# Shaping a nanobody against the immunity protein Imm1

Target, Imm1: MSYDLAVWEGDHPVDDKDARRTFRVLCDRYVNTEVEHPPTERIAAYVAALLERWCDLTEDVDETSPWSTGPLIGEASGPFVYFPMQWSRAEEASAYAATLADSMGLVCFDPQQNRLRP

Starting nanobody: QVQLVESGGALVQPGGSLRLSCAASGFTFRYYIDSWYRQAPGKEREWVAAILSSGSIISYEDSVKGRFTISRDDARNTVYLQMNSLKPEDTAVYYCARAEGDEEVPRSYWGQGTQVTVSS

Residues are numbered sequentially along each chain, not by an antibody scheme. Every structure here, and every gain, loss or unchanged result, comes from calculation rather than measurement.

The site is mostly helical. One stretch of Imm1 presents A45, A48 and A49, flanked by the charged E41, R42, E52 and R53. Another runs from A95 through T99, L100, S103 and M104 to the loop residue G105.

The nanobody's CDR2 covers the alanines with L52 and I57. In CDR1, Y31 rests on target R53 and I33 on target L100 and S103, while P106 in CDR3 meets target A95 and T99. The framework also takes part: W47 lies against target R42, M104 and G105 and hydrogen-bonds to the S103 backbone, and K65 forms a salt bridge with target E41.

Each mutant is built on and compared with the template, the best design so far.

## 1. V105E

With V105E, predicted binding is much weaker. The CDR3 valine has no stable contact with Imm1, and the mutant cannot be placed reliably, so contacts do not explain the loss. The starting design remains the template.

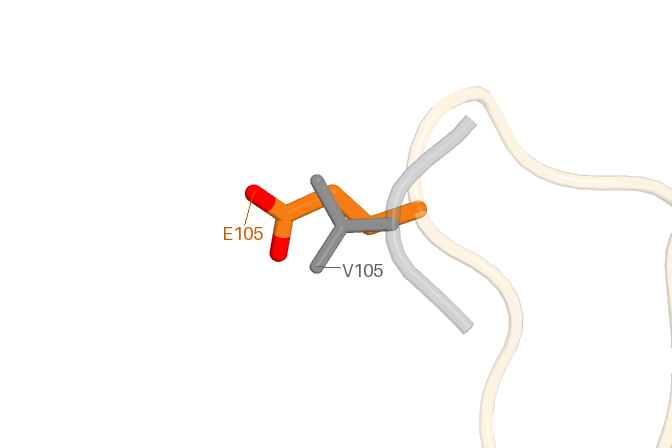
V105E, with the old side chain gray and the new one orange; target residues, blue in close-ups, are too distant to appear here. Dashes in these pictures mark polar contacts in a single prediction; only those that persist from model to model count as bonds in the text.

## 2. S35I

S35I is strongly disfavored by the calculation. This CDR1 serine hydrogen-bonds to the backbone of target S103, and the mutant has no convincing binding mode. Isoleucine removes the hydroxyl and adds branched bulk, either of which could spoil a close approach to the target's main chain.

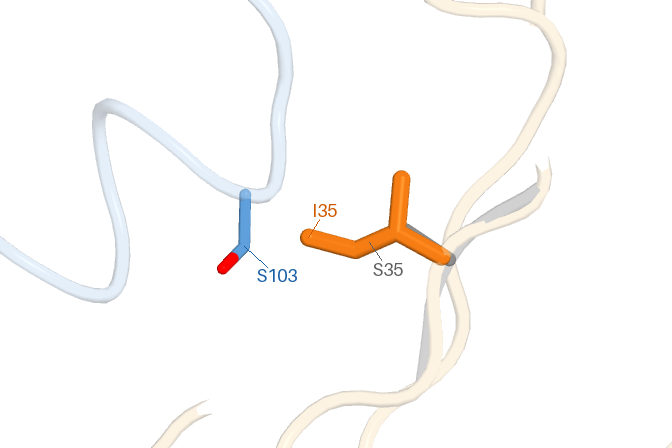
S35I overlaid on the template's pose, beside target S103.

## 3. Y31R

Y31R is predicted to be helpful and enters the template. Like the tyrosine before it, the CDR1 arginine lies against target R53, though it now brings positive charges together. Arginines can stack their flat guanidinium groups, which may make the pairing tolerable, but the contacts give no clear reason for a gain.

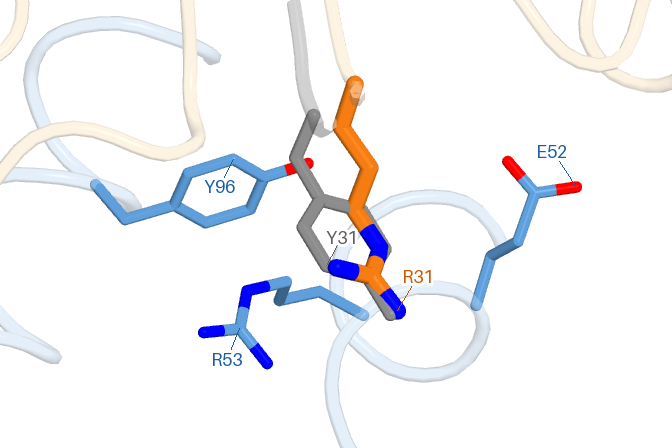
Y31R with target E52, R53 and Y96.

## 4. V105E

On the template carrying R31, V105E is expected to give a far weaker binder. Valine again has no lasting target contact to lose, and the mutant's position is again uncertain. The CDR1 change has not made glutamate acceptable, so valine stays.

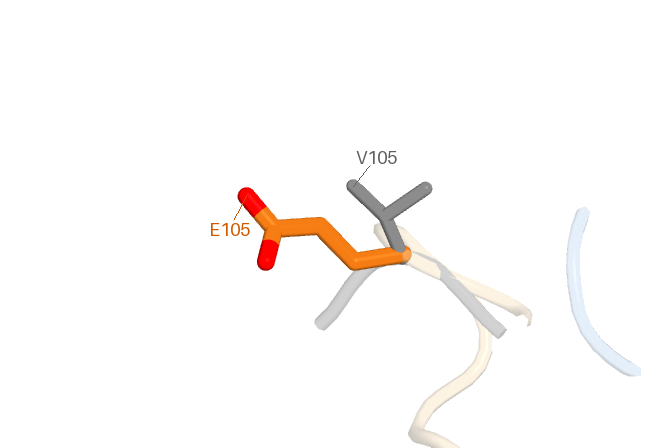
V105E overlaid on the template's pose, with no target residue near enough to draw.

## 5. S35R

S35R is predicted to be very harmful. The serine that bonds to the target S103 backbone is gone, and no dependable complex emerges. A long, charged side chain probably finds too little room so close to the helix.

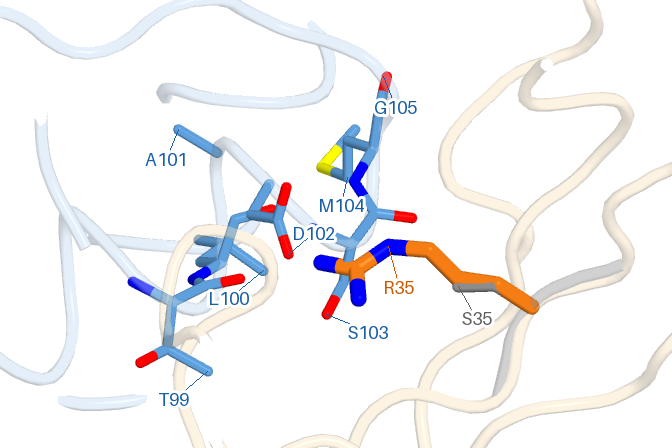
S35R overlaid on the template's pose, with target residues T99 through G105.

## 6. S56Y

The S56Y mutant is predicted to bind much more weakly. In the template, this CDR2 serine hydrogen-bonds to target E52. Tyrosine instead leans on target A49 and E52, and the nanobody shifts.

Binder I33 now reaches target T99, and binder I58 reaches target A49 and M104. However, the hydrogen bonds from binder S35 to target S103 and from binder S54 to target E52 disappear, and binder L52 leaves target A49. The ring seems to gain packing at the price of a better overall fit.

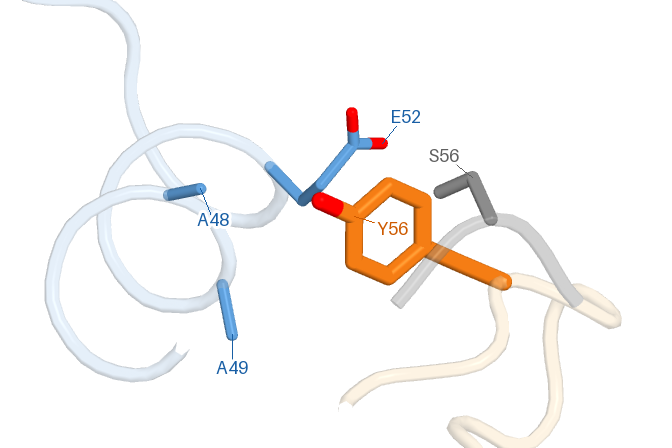
S56Y with target A48, A49 and E52.

## 7. I57D

I57D makes predicted binding far weaker. The CDR2 isoleucine covers target A45, A48 and A49, a patch of methyl groups with nothing to compensate a buried charge. Aspartate plausibly suits it poorly, though the mutant yields no trustworthy structure to inspect.

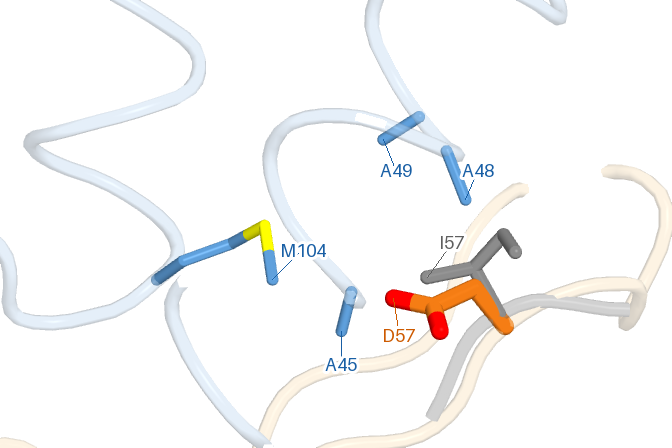
I57D overlaid on the template's pose, with target A45, A48, A49 and M104.

## 8. I57L

I57L is heavily disfavored by the calculation. Leucine matches isoleucine in size and is also hydrophobic, yet the nanobody no longer settles clearly onto the target. Together with I57D, this suggests that the alanine patch selects for shape as well as greasiness. The template keeps I57.

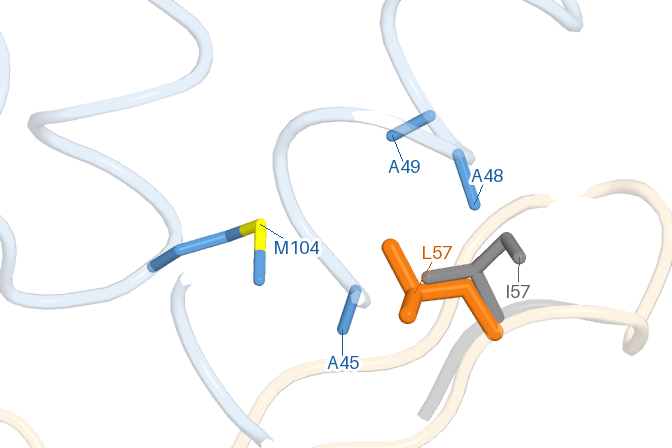
I57L with target A45, A48, A49 and M104.

## 9. R31D+S59D

The R31D+S59D mutant is expected to be a much weaker binder. In the template, R31 lies on target R53, while S59 in CDR2 only grazes target R42 and M104. Aspartates near these target arginines look complementary on paper, but no reliable arrangement is found. Neither substitution can be blamed individually.

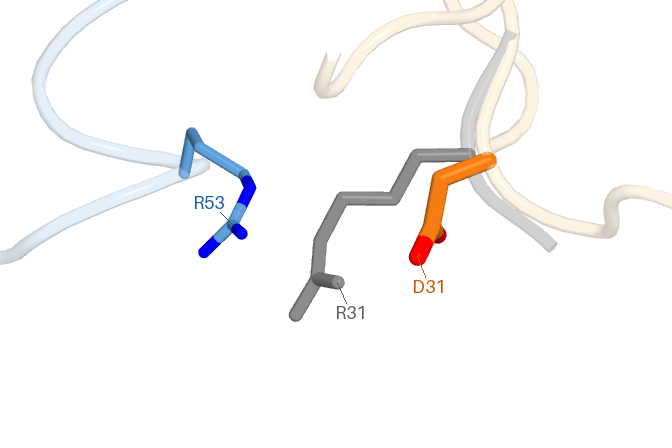
R31D overlaid on the template's pose, beside target R53.

## 10. G101L

With G101L, predicted binding is stronger, and this mutant becomes the template. The CDR3 glycine has no persistent target contact, whereas leucine nestles against target Y96, T99 and L100. Binder I33 also gains target M104, while binder P106 draws back from target A95 and T99. Covering more of this largely nonpolar helix face probably outweighs that loss.

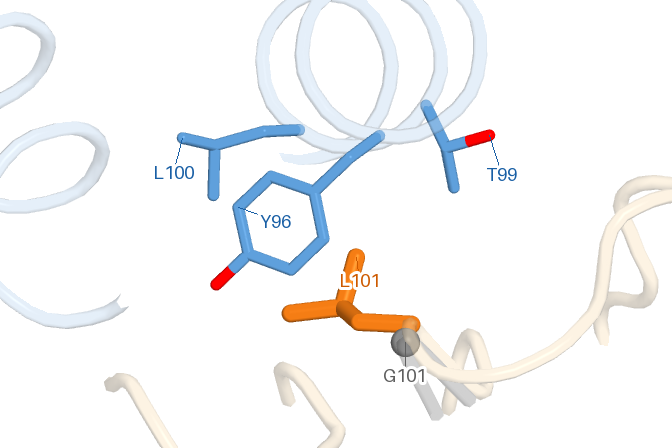
G101L with target Y96, T99 and L100.

## 11. R31E+S56Y

R31E+S56Y is predicted to be very harmful. Binder E31 replaces the like-charge pairing with a salt bridge to target R53, but Y56 again trades serine's hydrogen bond for packing on target A49 and E52.

As in mutant 6, binder L52 loses target A49, binder S54 loses target E52, and binder I58 picks up target A49 and M104. Binder I33 moves from target M104 to L100. The tyrosine is the likelier culprit given its earlier result alone, and the effect of R31E by itself remains unknown.

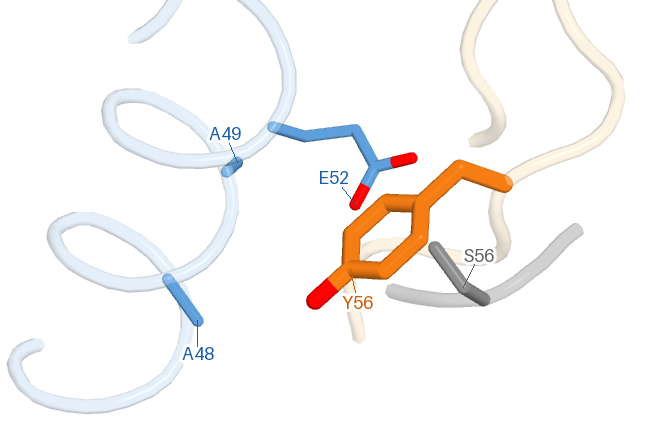
The S56Y substitution with target A48, A49 and E52.

## 12. S35M

S35M leaves predicted binding much weaker. Methionine touches target S103 but cannot make serine's hydrogen bond to its backbone. Binder P106 regains target T99, while binder I33 and L52 lose target M104 and A49, respectively. As with isoleucine and arginine, the likely lesson is that this position needs a small hydrogen-bonding side chain.

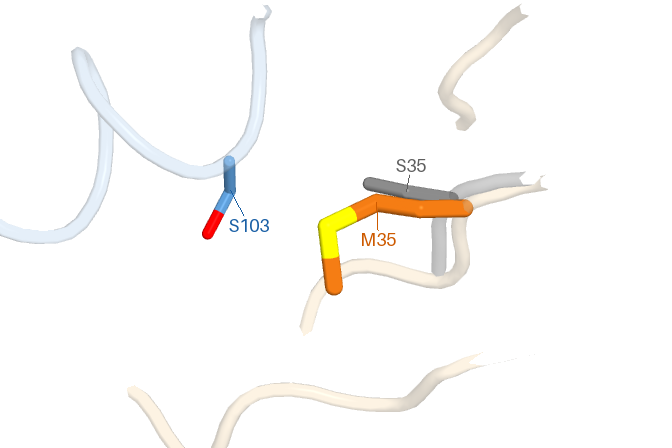
S35M beside target S103.

## 13. V105E+P106G

The V105E+P106G mutant is predicted to bind more tightly, and both substitutions join the template. Beforehand, V105 has no steady partner and P106 only brushes target T99 and P118. Now E105 lies along target A95, A98 and P118 and forms a salt bridge with target R117, while the G106 backbone hydrogen-bonds to target T99. Binder D102 also gains a salt bridge to target R53.

Compare mutants 1 and 4. Replacing proline frees the backbone and restores an amide hydrogen, which may let CDR3 bring the glutamate to its partner. However, P106G is not tested alone, and those earlier templates lack L101, so the credit cannot be divided.

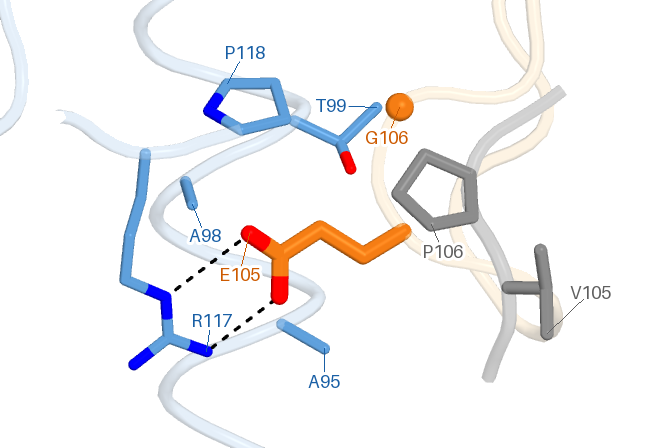
V105E+P106G with target A95, A98, T99, R117 and P118.

## 14. I33V

I33V is predicted to be harmless but no real improvement, so the template keeps isoleucine. The shorter CDR1 side chain still meets target S103 and lets go of target M104. That particular contact appears to contribute little.

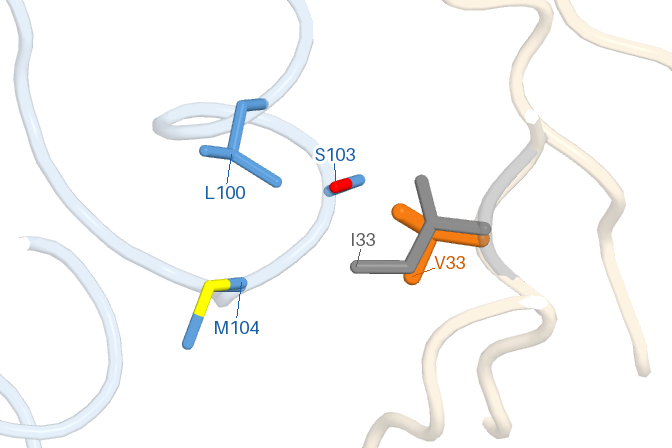
I33V with target L100, S103 and M104.

## 15. L52R+E105V

For L52R+E105V, predicted binding is far weaker. One substitution puts a charge where leucine covers target A49, and the other removes the glutamate paired with target R117. Either could be costly, but the modelled complex is too uncertain to show what happens, and their effects are not separated.

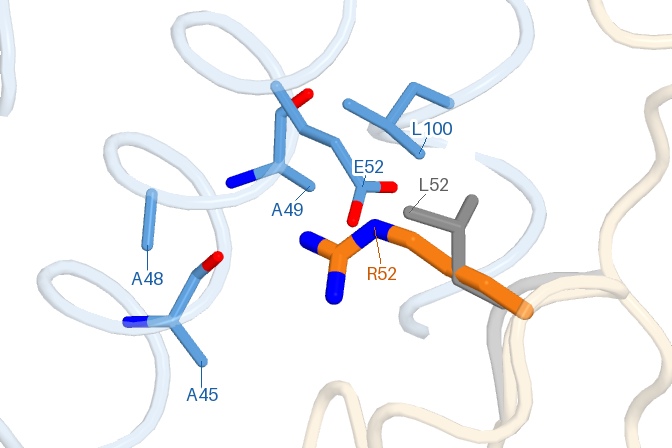
L52R overlaid on the template's pose, with target A45, A48, A49, E52 and L100.

## 16. S35L+E105W

S35L+E105W is strongly disfavored by the calculation. It removes the hydroxyl that bonds to target S103 and the carboxylate that pairs with target R117, and no credible binding mode remains. The result fits the other replacements of binder S35, so it says little about tryptophan alone.

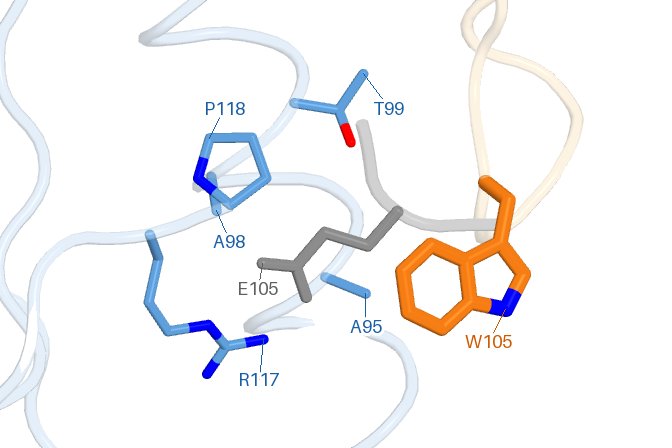
E105W with target A95, A98, T99, R117 and P118.

## 17. L101V

L101V is expected to give a weaker binder, and leucine stays. Valine keeps target Y96 and T99 but falls short of target L100. Binder I33 switches from target M104 to L100, and the salt bridge between binder D102 and target R53 is lost. Leucine's extra reach may both fill the patch and help position the neighboring loop residue.

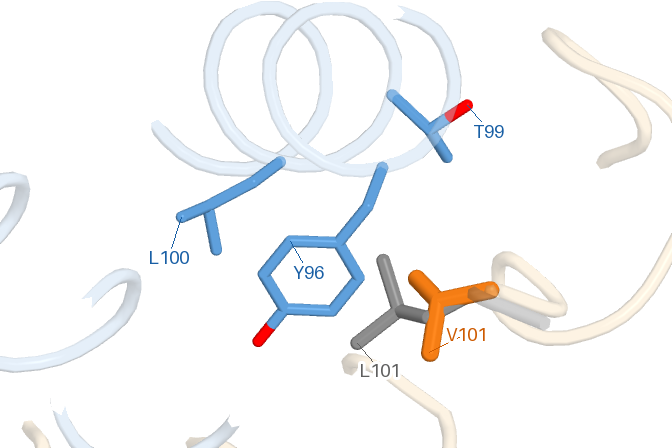
L101V with target Y96, T99 and L100.

## What Imm1 wants from a binder

The best design carries Y31R+G101L+V105E+P106G. Its interface is modelled with confidence, and its predicted binding is much stronger than that of the starting nanobody.

Final nanobody: QVQLVESGGALVQPGGSLRLSCAASGFTFRRYIDSWYRQAPGKEREWVAAILSSGSIISYEDSVKGRFTISRDDARNTVYLQMNSLKPEDTAVYYCARAELDEEEGRSYWGQGTQVTVSS

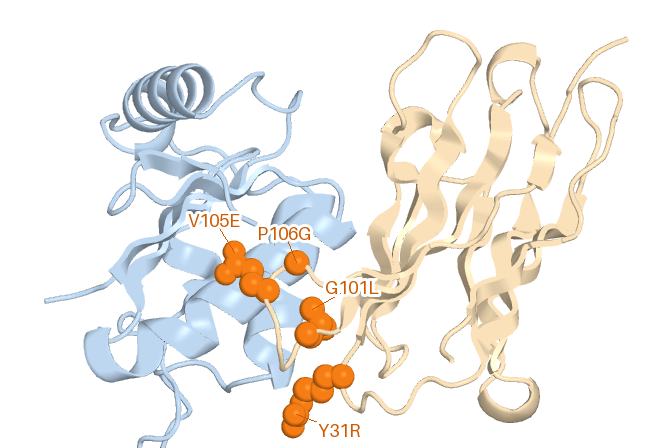
The final complex, with Imm1 pale blue, the nanobody pale orange and the side chains that differ from the start as orange spheres.

The predictions favor well-fitted aliphatic side chains on the helices: binder I57 and L52 on the target's alanine patch, and binder L101 across target Y96, T99 and L100. Binder position 33 accepts isoleucine or valine. Beside these they favor small hydroxyl side chains, with binder S35 at the target S103 backbone and binder S56 joining S54 at target E52.

In CDR3, the calculation prefers E105 together with G106, engaging target R117 and T99, while binder D102 pairs with target R53. Arginine is favored over tyrosine at binder position 31, for reasons that remain unclear. The modelled interface also includes untested framework contacts: W47 around target M104, K65 with target E41, and Y37 with the backbone of target D102.

The predictions argue against larger side chains at binder position 35, tyrosine at 56, aspartate or even leucine at 57, and shortening L101. They also caution against judging a charge in isolation, since glutamate at binder position 105 is favored only in the loop that also carries L101 and G106.